An antibody Fv against a bacterial anti-sigma factor antagonist

The binder covers a largely acidic surface of a bacterial anti-sigma factor antagonist, made up of helix ends, short stretches of strand, the loops between them and the C-terminal tail. All structures and outcomes here are in silico predictions, based on how a model rates the interface, and none has been measured.

Target sequence: MLNGDSIMEEKQINFTEKDINEVTVMCIKDERLDSRISHLYKQEFVKMKDAGIHDVVVDLSDVDFIDSSGLGSLLLGRRLFTADEGDLRIVGAHEKVSKMFEIAKLDRVFEFFDDLDSAVESFNEADV

Starting Fv, heavy chain (HC) then light chain (LC): VH: QVQLQQSGTELMRPGASVKISCKAFGYTFTEYPMNWMKQRPGQGLDWIGYINPANGETTNNRKFKGKATLTVDRSSSTAYMELSSLTSEDSAVYYCARLYRSYGGFYYWGQGTLVTVSA VL: DIVLTQSPTYLAVSLGQRATISCRASESLKKGSINRLHWYQQKPGQPPKLLIYRASLLASGIPARFSGSGSRTDFTLTINPVETDDVATYYCQQDLSLPLTFGSGTKLEIK

Here is the predicted structure of the unmutated complex.
Amino acid sequence: MLNGDSIMEEKQINFTEKDINEVTVMCIKDERLDSRISHLYKQEFVKMKDAGIHDVVVDLSDVDFIDSSGLGSLLLGRRLFTADEGDLRIVGAHEKVSKMFEIAKLDRVFEFFDDLDSAVESFNEADV
Amino acid sequence: QVQLQQSGTELMRPGASVKISCKAFGYTFTEYPMNWMKQRPGQGLDWIGYINPANGETTNNRKFKGKATLTVDRSSSTAYMELSSLTSEDSAVYYCARLYRSYGGFYYWGQGTLVTVSA
Amino acid sequence: DIVLTQSPTYLAVSLGQRATISCRASESLKKGSINRLHWYQQKPGQPPKLLIYRASLLASGIPARFSGSGSRTDFTLTINPVETDDVATYYCQQDLSLPLTFGSGTKLEIK
Repeated sequence: MLNGDSIMEEKQINFTEKDINEVTVMCIKDERLDSRISHLYKQEFVKMKDAGIHDVVVDLSDVDFIDSSGLGSLLLGRRLFTADEGDLRIVGAHEKVSKMFEIAKLDRVFEFFDDLDSAVESFNEADV
Repeated sequence: QVQLQQSGTELMRPGASVKISCKAFGYTFTEYPMNWMKQRPGQGLDWIGYINPANGETTNNRKFKGKATLTVDRSSSTAYMELSSLTSEDSAVYYCARLYRSYGGFYYWGQGTLVTVSA
Repeated sequence: DIVLTQSPTYLAVSLGQRATISCRASESLKKGSINRLHWYQQKPGQPPKLLIYRASLLASGIPARFSGSGSRTDFTLTINPVETDDVATYYCQQDLSLPLTFGSGTKLEIK
């Protein structure tokens, strides 16, 4: 059976990225964030960390399913960003996906927002 | 590894002044305000104020106006608090503290400086 | 100034049971969608340690048996299950407005 290792140079995950007021917004376009692709998202978070990015919003609006591997990738990303006093915050998680965070007891770890503007503004804190 | 290291215990007489220090390690000192708290033995915490190390500007709790003066030395990454006209009411542990930027809470604390004022 | 009233002042709880600590603010601590209330643990001879920020979120390194809830003026810190390491004094703190203020504290003991 032929191994397609040379094809691994092509991106196997689908997301968009933009900056709003010095916050990086990653919109995940994969419908399933699971063990098939979670390691690729971990690599993207490491790239962001290495580039000095530490204030991140992940938009899960297009994500229909997440499992423990997918949750683990988000948790790694958050750990990387909090090491620089940043965070990984969530917007757009639908009821089914939000329930998976609750079952994993991560609803007290991640900060969730209903809309993107609120998530971005959450990084603007008091001056003390 | 952010660290705040405070000066040691001060044994003072009424009417004197004392200046305690908080040396910052592991981050760019001028990017974050430095806050000070007072805690009398067995009691809660009072916020004294903060100083912006970049420009030396301060915001003080009115309860400590005329009592506490906050300054910095940027070259040594050190914040100072001077307490004047000491009385027994000034006997307390004093802490410097800095926010964790994205949390909004005081994550980094000095170890505390005990000031004891006695006749 | 915003007053934070904690109850109870003293709390004795059996190992393995639930401890519940209340903090009530004299005015709403909500700015937008964010409740500006934080919880700290303090053991004798140590500085306070941040447990919970923004009412409900765990600070780095804090075990999940600590949880925060509440909104606007009424907030709760829950420790479940209580362990011997939890013997300490607990403070709430607000940063909605200056001056920053702390609650008067709740001392937790094992009975």

Numbering is sequential along each chain, without an antibody numbering scheme. Binder residues carry HC or LC, and unprefixed residues belong to the target. At the start, CDR-H3 lies against the loop around E85, CDR-L2 and nearby framework meet R108 and E111, and CDR-L1 reaches S122 and E125. Side chains from both chains surround the terminal V128. Each variant is compared with the parent, the best design up to that point.

HC Y50→H/LC Y53→D ranks far lower than the starting design. In the parent, HC Y50 of CDR-H2 packs against V128, and framework LC Y53 hydrogen bonds to R78. The model cannot place the variant reliably, so its contacts are unknown. A smaller ring beside V128 or an extra negative charge near an acidic surface could be responsible.

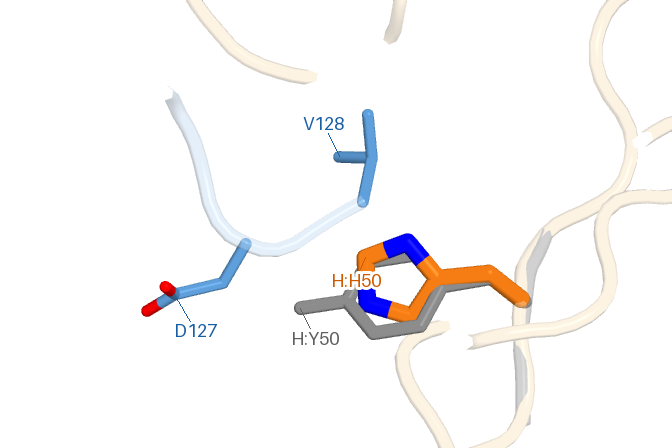
HC Y50→H near D127 and V128, overlaid on the parent's pose, with the old side chain gray, the new one orange and target residues blue. In every panel, a dashed line is a polar contact in that particular model; the discussion ignores those that don't recur across predictions.

With HC N35→V/LC R36→E, predicted affinity decreases sharply, and no dependable pose emerges. HC N35 in CDR-H1 normally rests against V128, while LC R36 in CDR-L1 forms a salt bridge with E125. Turning that attraction into repulsion is a plausible cause, although the valine may also contribute.

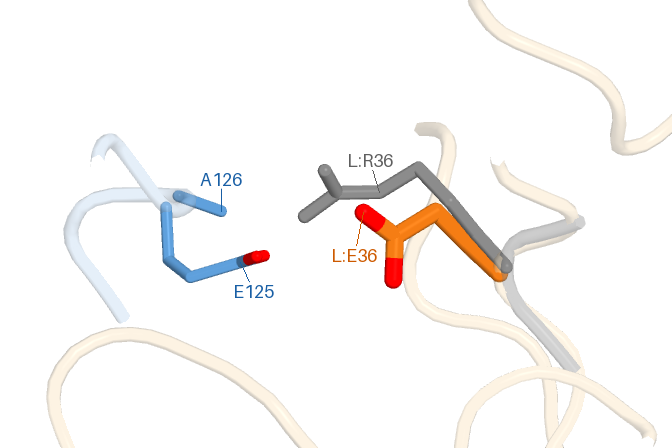
LC R36→E near E125 and A126, overlaid on the parent's pose.

LC I34→M/LC L57→M makes the modelled interaction much weaker. The parent packs LC I34 of CDR-L1 on S122 and LC L57 of CDR-L2 on E111. Methionine keeps both sites hydrophobic, yet the binding mode becomes uncertain, and the contacts offer no clear explanation.

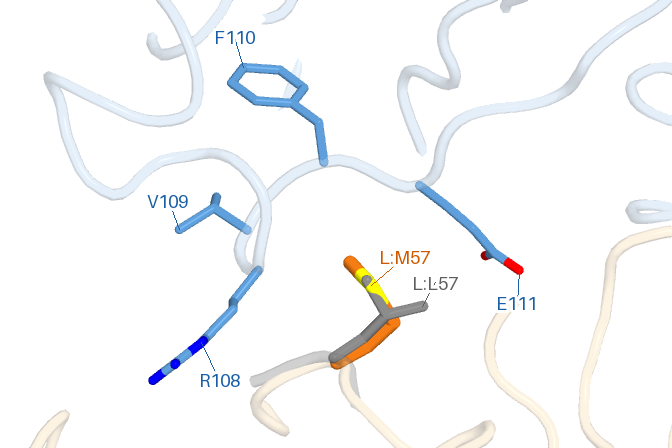
LC L57→M beside R108, V109, F110 and E111.

LC D95→Y is predicted to stabilize the complex and becomes the new parent. The aspartate in CDR-L3 has no consistent partner, and the tyrosine only grazes D127. Elsewhere, HC L99 gains packing on D127, and the LC F66 backbone hydrogen bonds to R108. With so little direct contact, the benefit may come from removing a negative charge near the acidic tail.

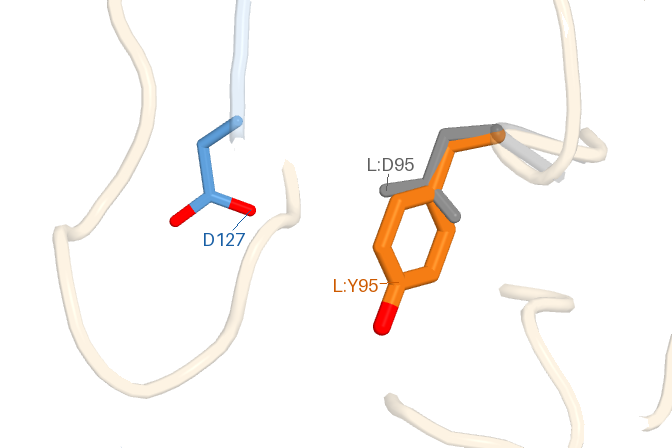
LC D95→Y next to D127.

Predicted affinity falls steeply with HC R101→L/LC I34→H. HC R101 in CDR-H3 makes a salt bridge with D55 and hydrogen bonds to H54 and the backbone of D84 and E85. A leucine side chain can supply none of these. The packing of LC I34 on S122 is also at stake, and without a trustworthy pose the two effects remain entangled.

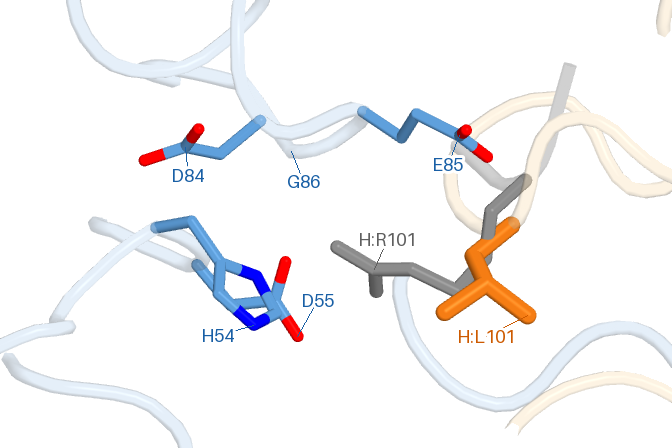
HC R101→L with H54, D55, D84, E85 and G86.

The variant LC L57→F/LC L100→V ranks lower. LC F57 keeps the leucine's contact with E111 but trades R108 for F110. In CDR-L3, LC V100 loses the packing that leucine makes on V128, probably because it is a carbon shorter. That loss may account for the decline, though the phenylalanine could share the blame.

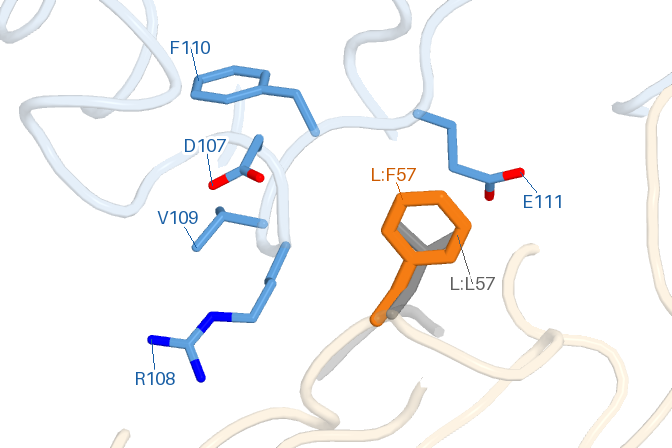
LC L57→F alongside D107, R108, V109, F110 and E111.

The modelled interaction gets stronger with HC L99→I/LC L57→N, and both substitutions are carried forward. HC I99 in CDR-H3 keeps V128 and lets go of D127. LC N57 gives up packing on R108 but adds a hydrogen bond to E111, a natural partner for an amide. The wider interface shifts too: HC R101 packs on H54, HC S102 packs on F123, and LC S33 bonds to S118, while LC Y53 loses R78 and LC L58 and LC S67 lose contacts with R108. Neither substitution can take sole credit.

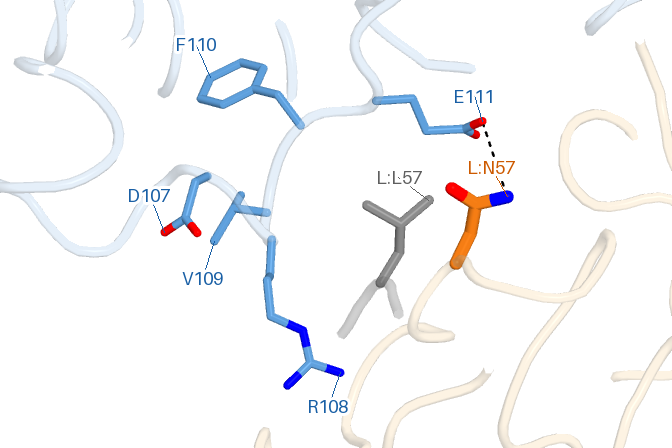
LC L57→N alongside D107, R108, V109, F110 and E111.

HC I99→M/LC Y53→Q is predicted to destabilize the complex severely, leaving its arrangement unresolved. In this parent, HC I99 packs on V128, and LC Y53 both packs on and hydrogen bonds to E111. The replacements are more flexible and may hold these contacts less well.

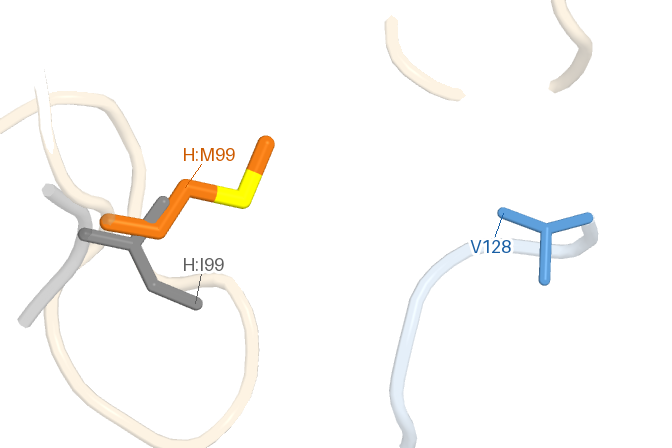
HC I99→M next to V128.

For HC Y100→H/LC Y95→D, predicted affinity decreases. Histidine at this CDR-H3 position still packs on E85 but loses the tyrosine's hydrogen bond to the T82 backbone, perhaps for lack of reach. LC Y95 by now bonds to E125 and packs on A126, and reverting it removes both contacts. LC L58 regains its backbone bond to R108, but HC R101 and HC Y108 lose contacts.

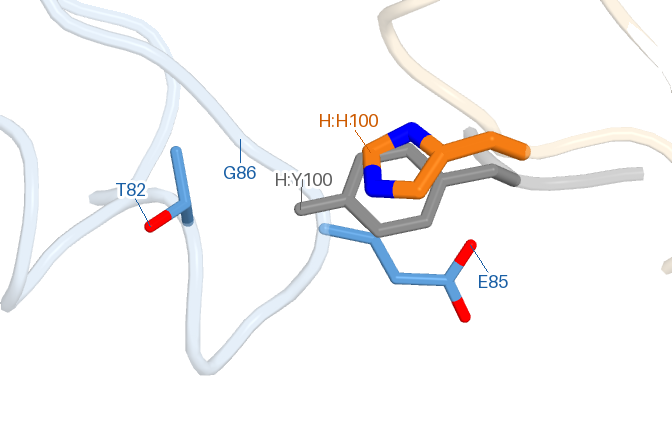
HC Y100→H with T82, E85 and G86.

HC Y32→K/HC R101→S ranks well below the parent, and the model finds no convincing placement for it. HC Y32 in CDR-H1 only brushes E85, whereas HC R101 holds a whole polar network. Serine is uncharged and probably too short to reach D55, making it the likelier culprit.

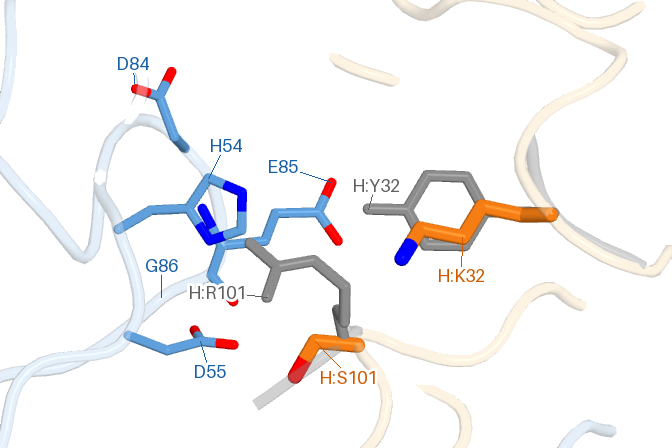
HC R101→S and HC Y32→K with H54, D55, D84, E85 and G86, overlaid on the parent's pose.

LC Y53→G/LC N57→V weakens the modelled interaction. Both original side chains hydrogen bond to E111. Glycine makes no lasting contact and valine only packs, so the carboxylate loses two donors, a likely cost. HC R101 and LC S33 also shed contacts, despite a restored backbone bond between LC L58 and R108.

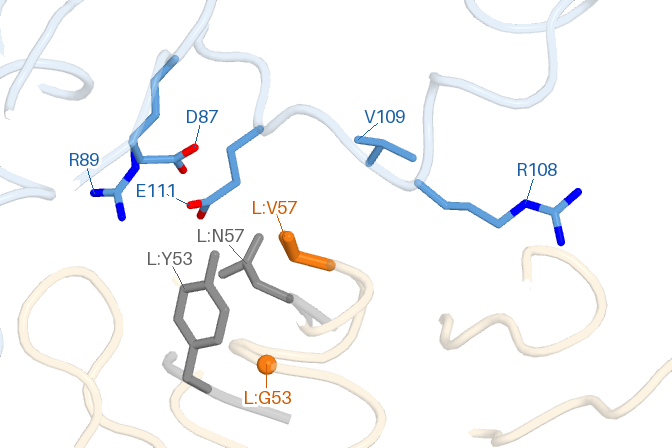
LC N57→V and LC Y53→G with D87, R89, R108, V109 and E111.

HC P33→V/HC R101→Y brings a large drop in predicted affinity, with no reliable pose. HC P33 packs on V128, and its ring may help shape CDR-H1. Tyrosine can donate a hydrogen bond but cannot replace the salt bridge from HC R101 to D55. Leucine, serine and tyrosine all fare badly here, which suggests that the arginine matters, though each comes with a second substitution.

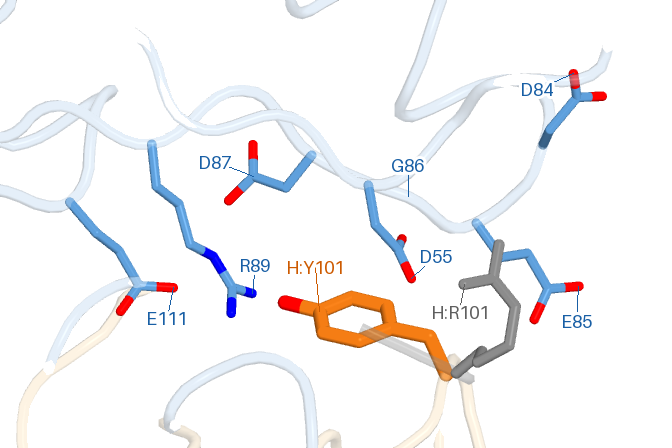
HC R101→Y with D55, D84, E85, G86, D87, R89 and E111, overlaid on the parent's pose.

The model ranks LC L58→P/LC L100→D far lower and cannot settle on a complex. LC L58 in CDR-L2 has only marginal contact with R108, but proline removes its backbone NH and may distort the loop. Aspartate at LC 100 puts a charge where leucine packs against the hydrophobic V128.

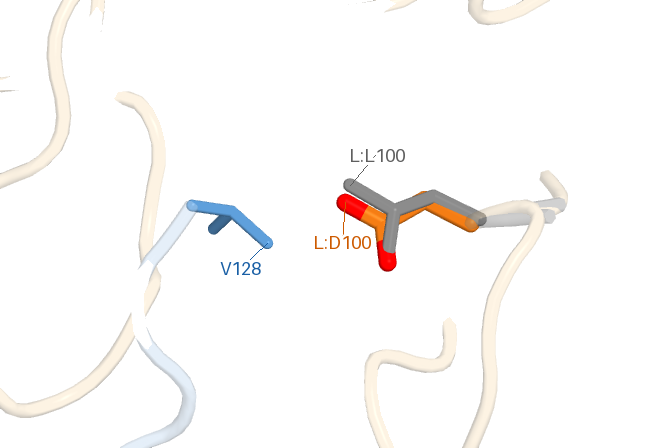
LC L100→D next to V128, overlaid on the parent's pose.

HC P33→K/HC Y100→T is predicted to destabilize the complex. The lysine keeps V128 and adds a salt bridge and a hydrogen bond with D127. The short threonine, however, loses the T82 bond and hardly reaches E85, while HC I99 and HC S102 also lose contacts. The losses in CDR-H3 appear to outweigh the new charge pair.

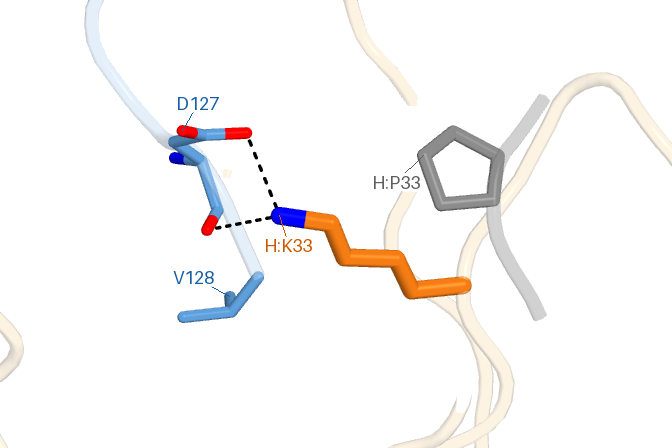
HC P33→K with D127 and V128.

With HC Y103→D/LC I34→R, the modelled interaction gets far weaker and the pose is uncertain. HC Y103 in CDR-H3 lightly touches R78 and R89, and LC I34 packs on E121 and S122. Both new charges look complementary to those neighbours, so charge pairing does not explain the result. A poorer fit against the helix is one possibility.

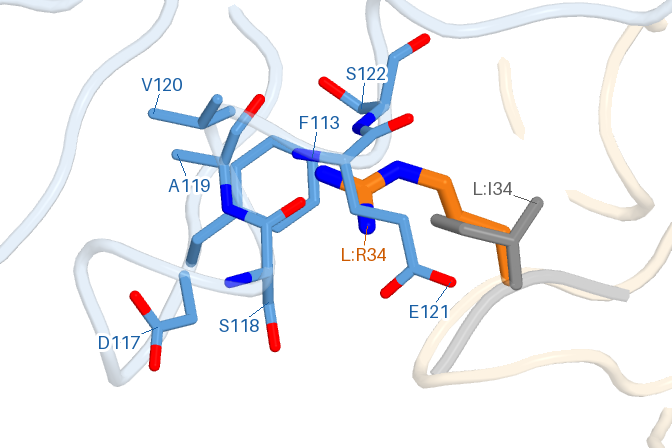
LC I34→R beside F113, D117, S118, A119, V120, E121 and S122, overlaid on the parent's pose.

Predicted affinity increases with HC Y100→R/LC R36→K, and both are kept. HC R100 preserves the T82 backbone bond and the packing on E85, while adding positive charge near an acidic loop. LC K36 gives up the arginine's salt bridge with E121, keeps the one with E125 and adds a bond to the E125 backbone. New packing joins HC R101 to N124, HC F106 to V128 and LC R54 to E125, while HC S102, HC Y108 and LC I34 each lose a contact. The gain cannot be assigned to either substitution alone.

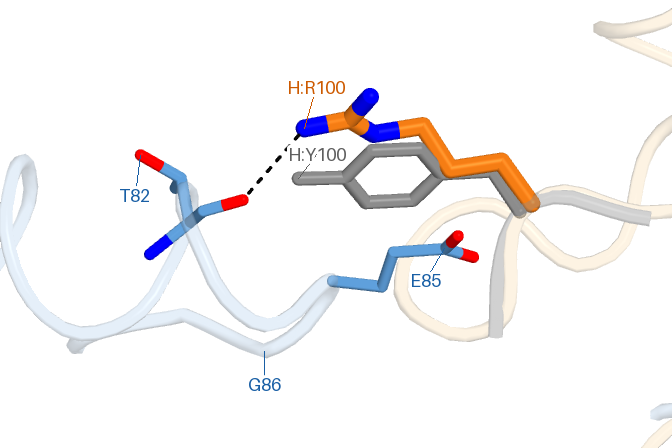
HC Y100→R with T82, E85 and G86.

This variant is the best overall, ranking far higher than the start with a confidently modelled interface. It carries HC L99→I/HC Y100→R/LC R36→K/LC L57→N/LC D95→Y.

Final sequence: VH: QVQLQQSGTELMRPGASVKISCKAFGYTFTEYPMNWMKQRPGQGLDWIGYINPANGETTNNRKFKGKATLTVDRSSSTAYMELSSLTSEDSAVYYCARIRRSYGGFYYWGQGTLVTVSA VL: DIVLTQSPTYLAVSLGQRATISCRASESLKKGSINKLHWYQQKPGQPPKLLIYRASNLASGIPARFSGSGSRTDFTLTINPVETDDVATYYCQQYLSLPLTFGSGTKLEIK

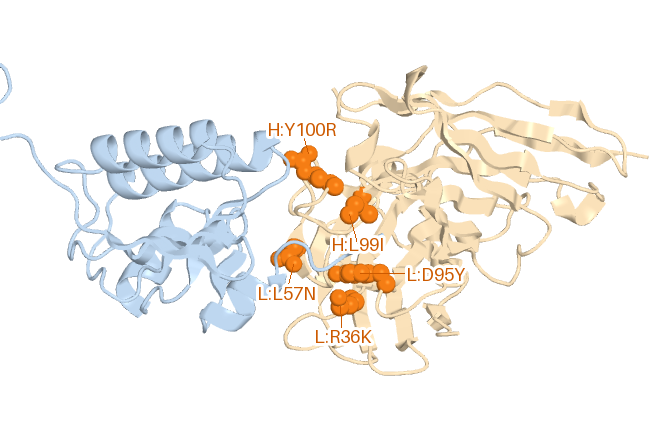
The final complex, with the target pale blue, the binder pale orange and side chains that differ from the start as orange spheres.

The predictions favor positive charge and hydrogen-bond donors facing this target's acidic groups, with snug packing around V128. In CDR-H3, that means arginine at HC 98 for E85, arginine at HC 101 for D55, and a long donor at HC 100 for the T82 backbone. E111 is well served by LC Y53, LC R54 and LC N57, and E125 by LC K36 and LC Y95. V128 sits among HC P33, HC N35, HC Y50, HC I99, HC F106 and LC L100, while isoleucine at LC 34 suits the helix at S122.

The predictions argue against acidic side chains facing the tail, shorter residues at HC 100 or LC 100, and replacing HC R101, LC I34 or LC Y53. Only LC D95→Y is tested alone, so the other preferences are inferences from paired substitutions.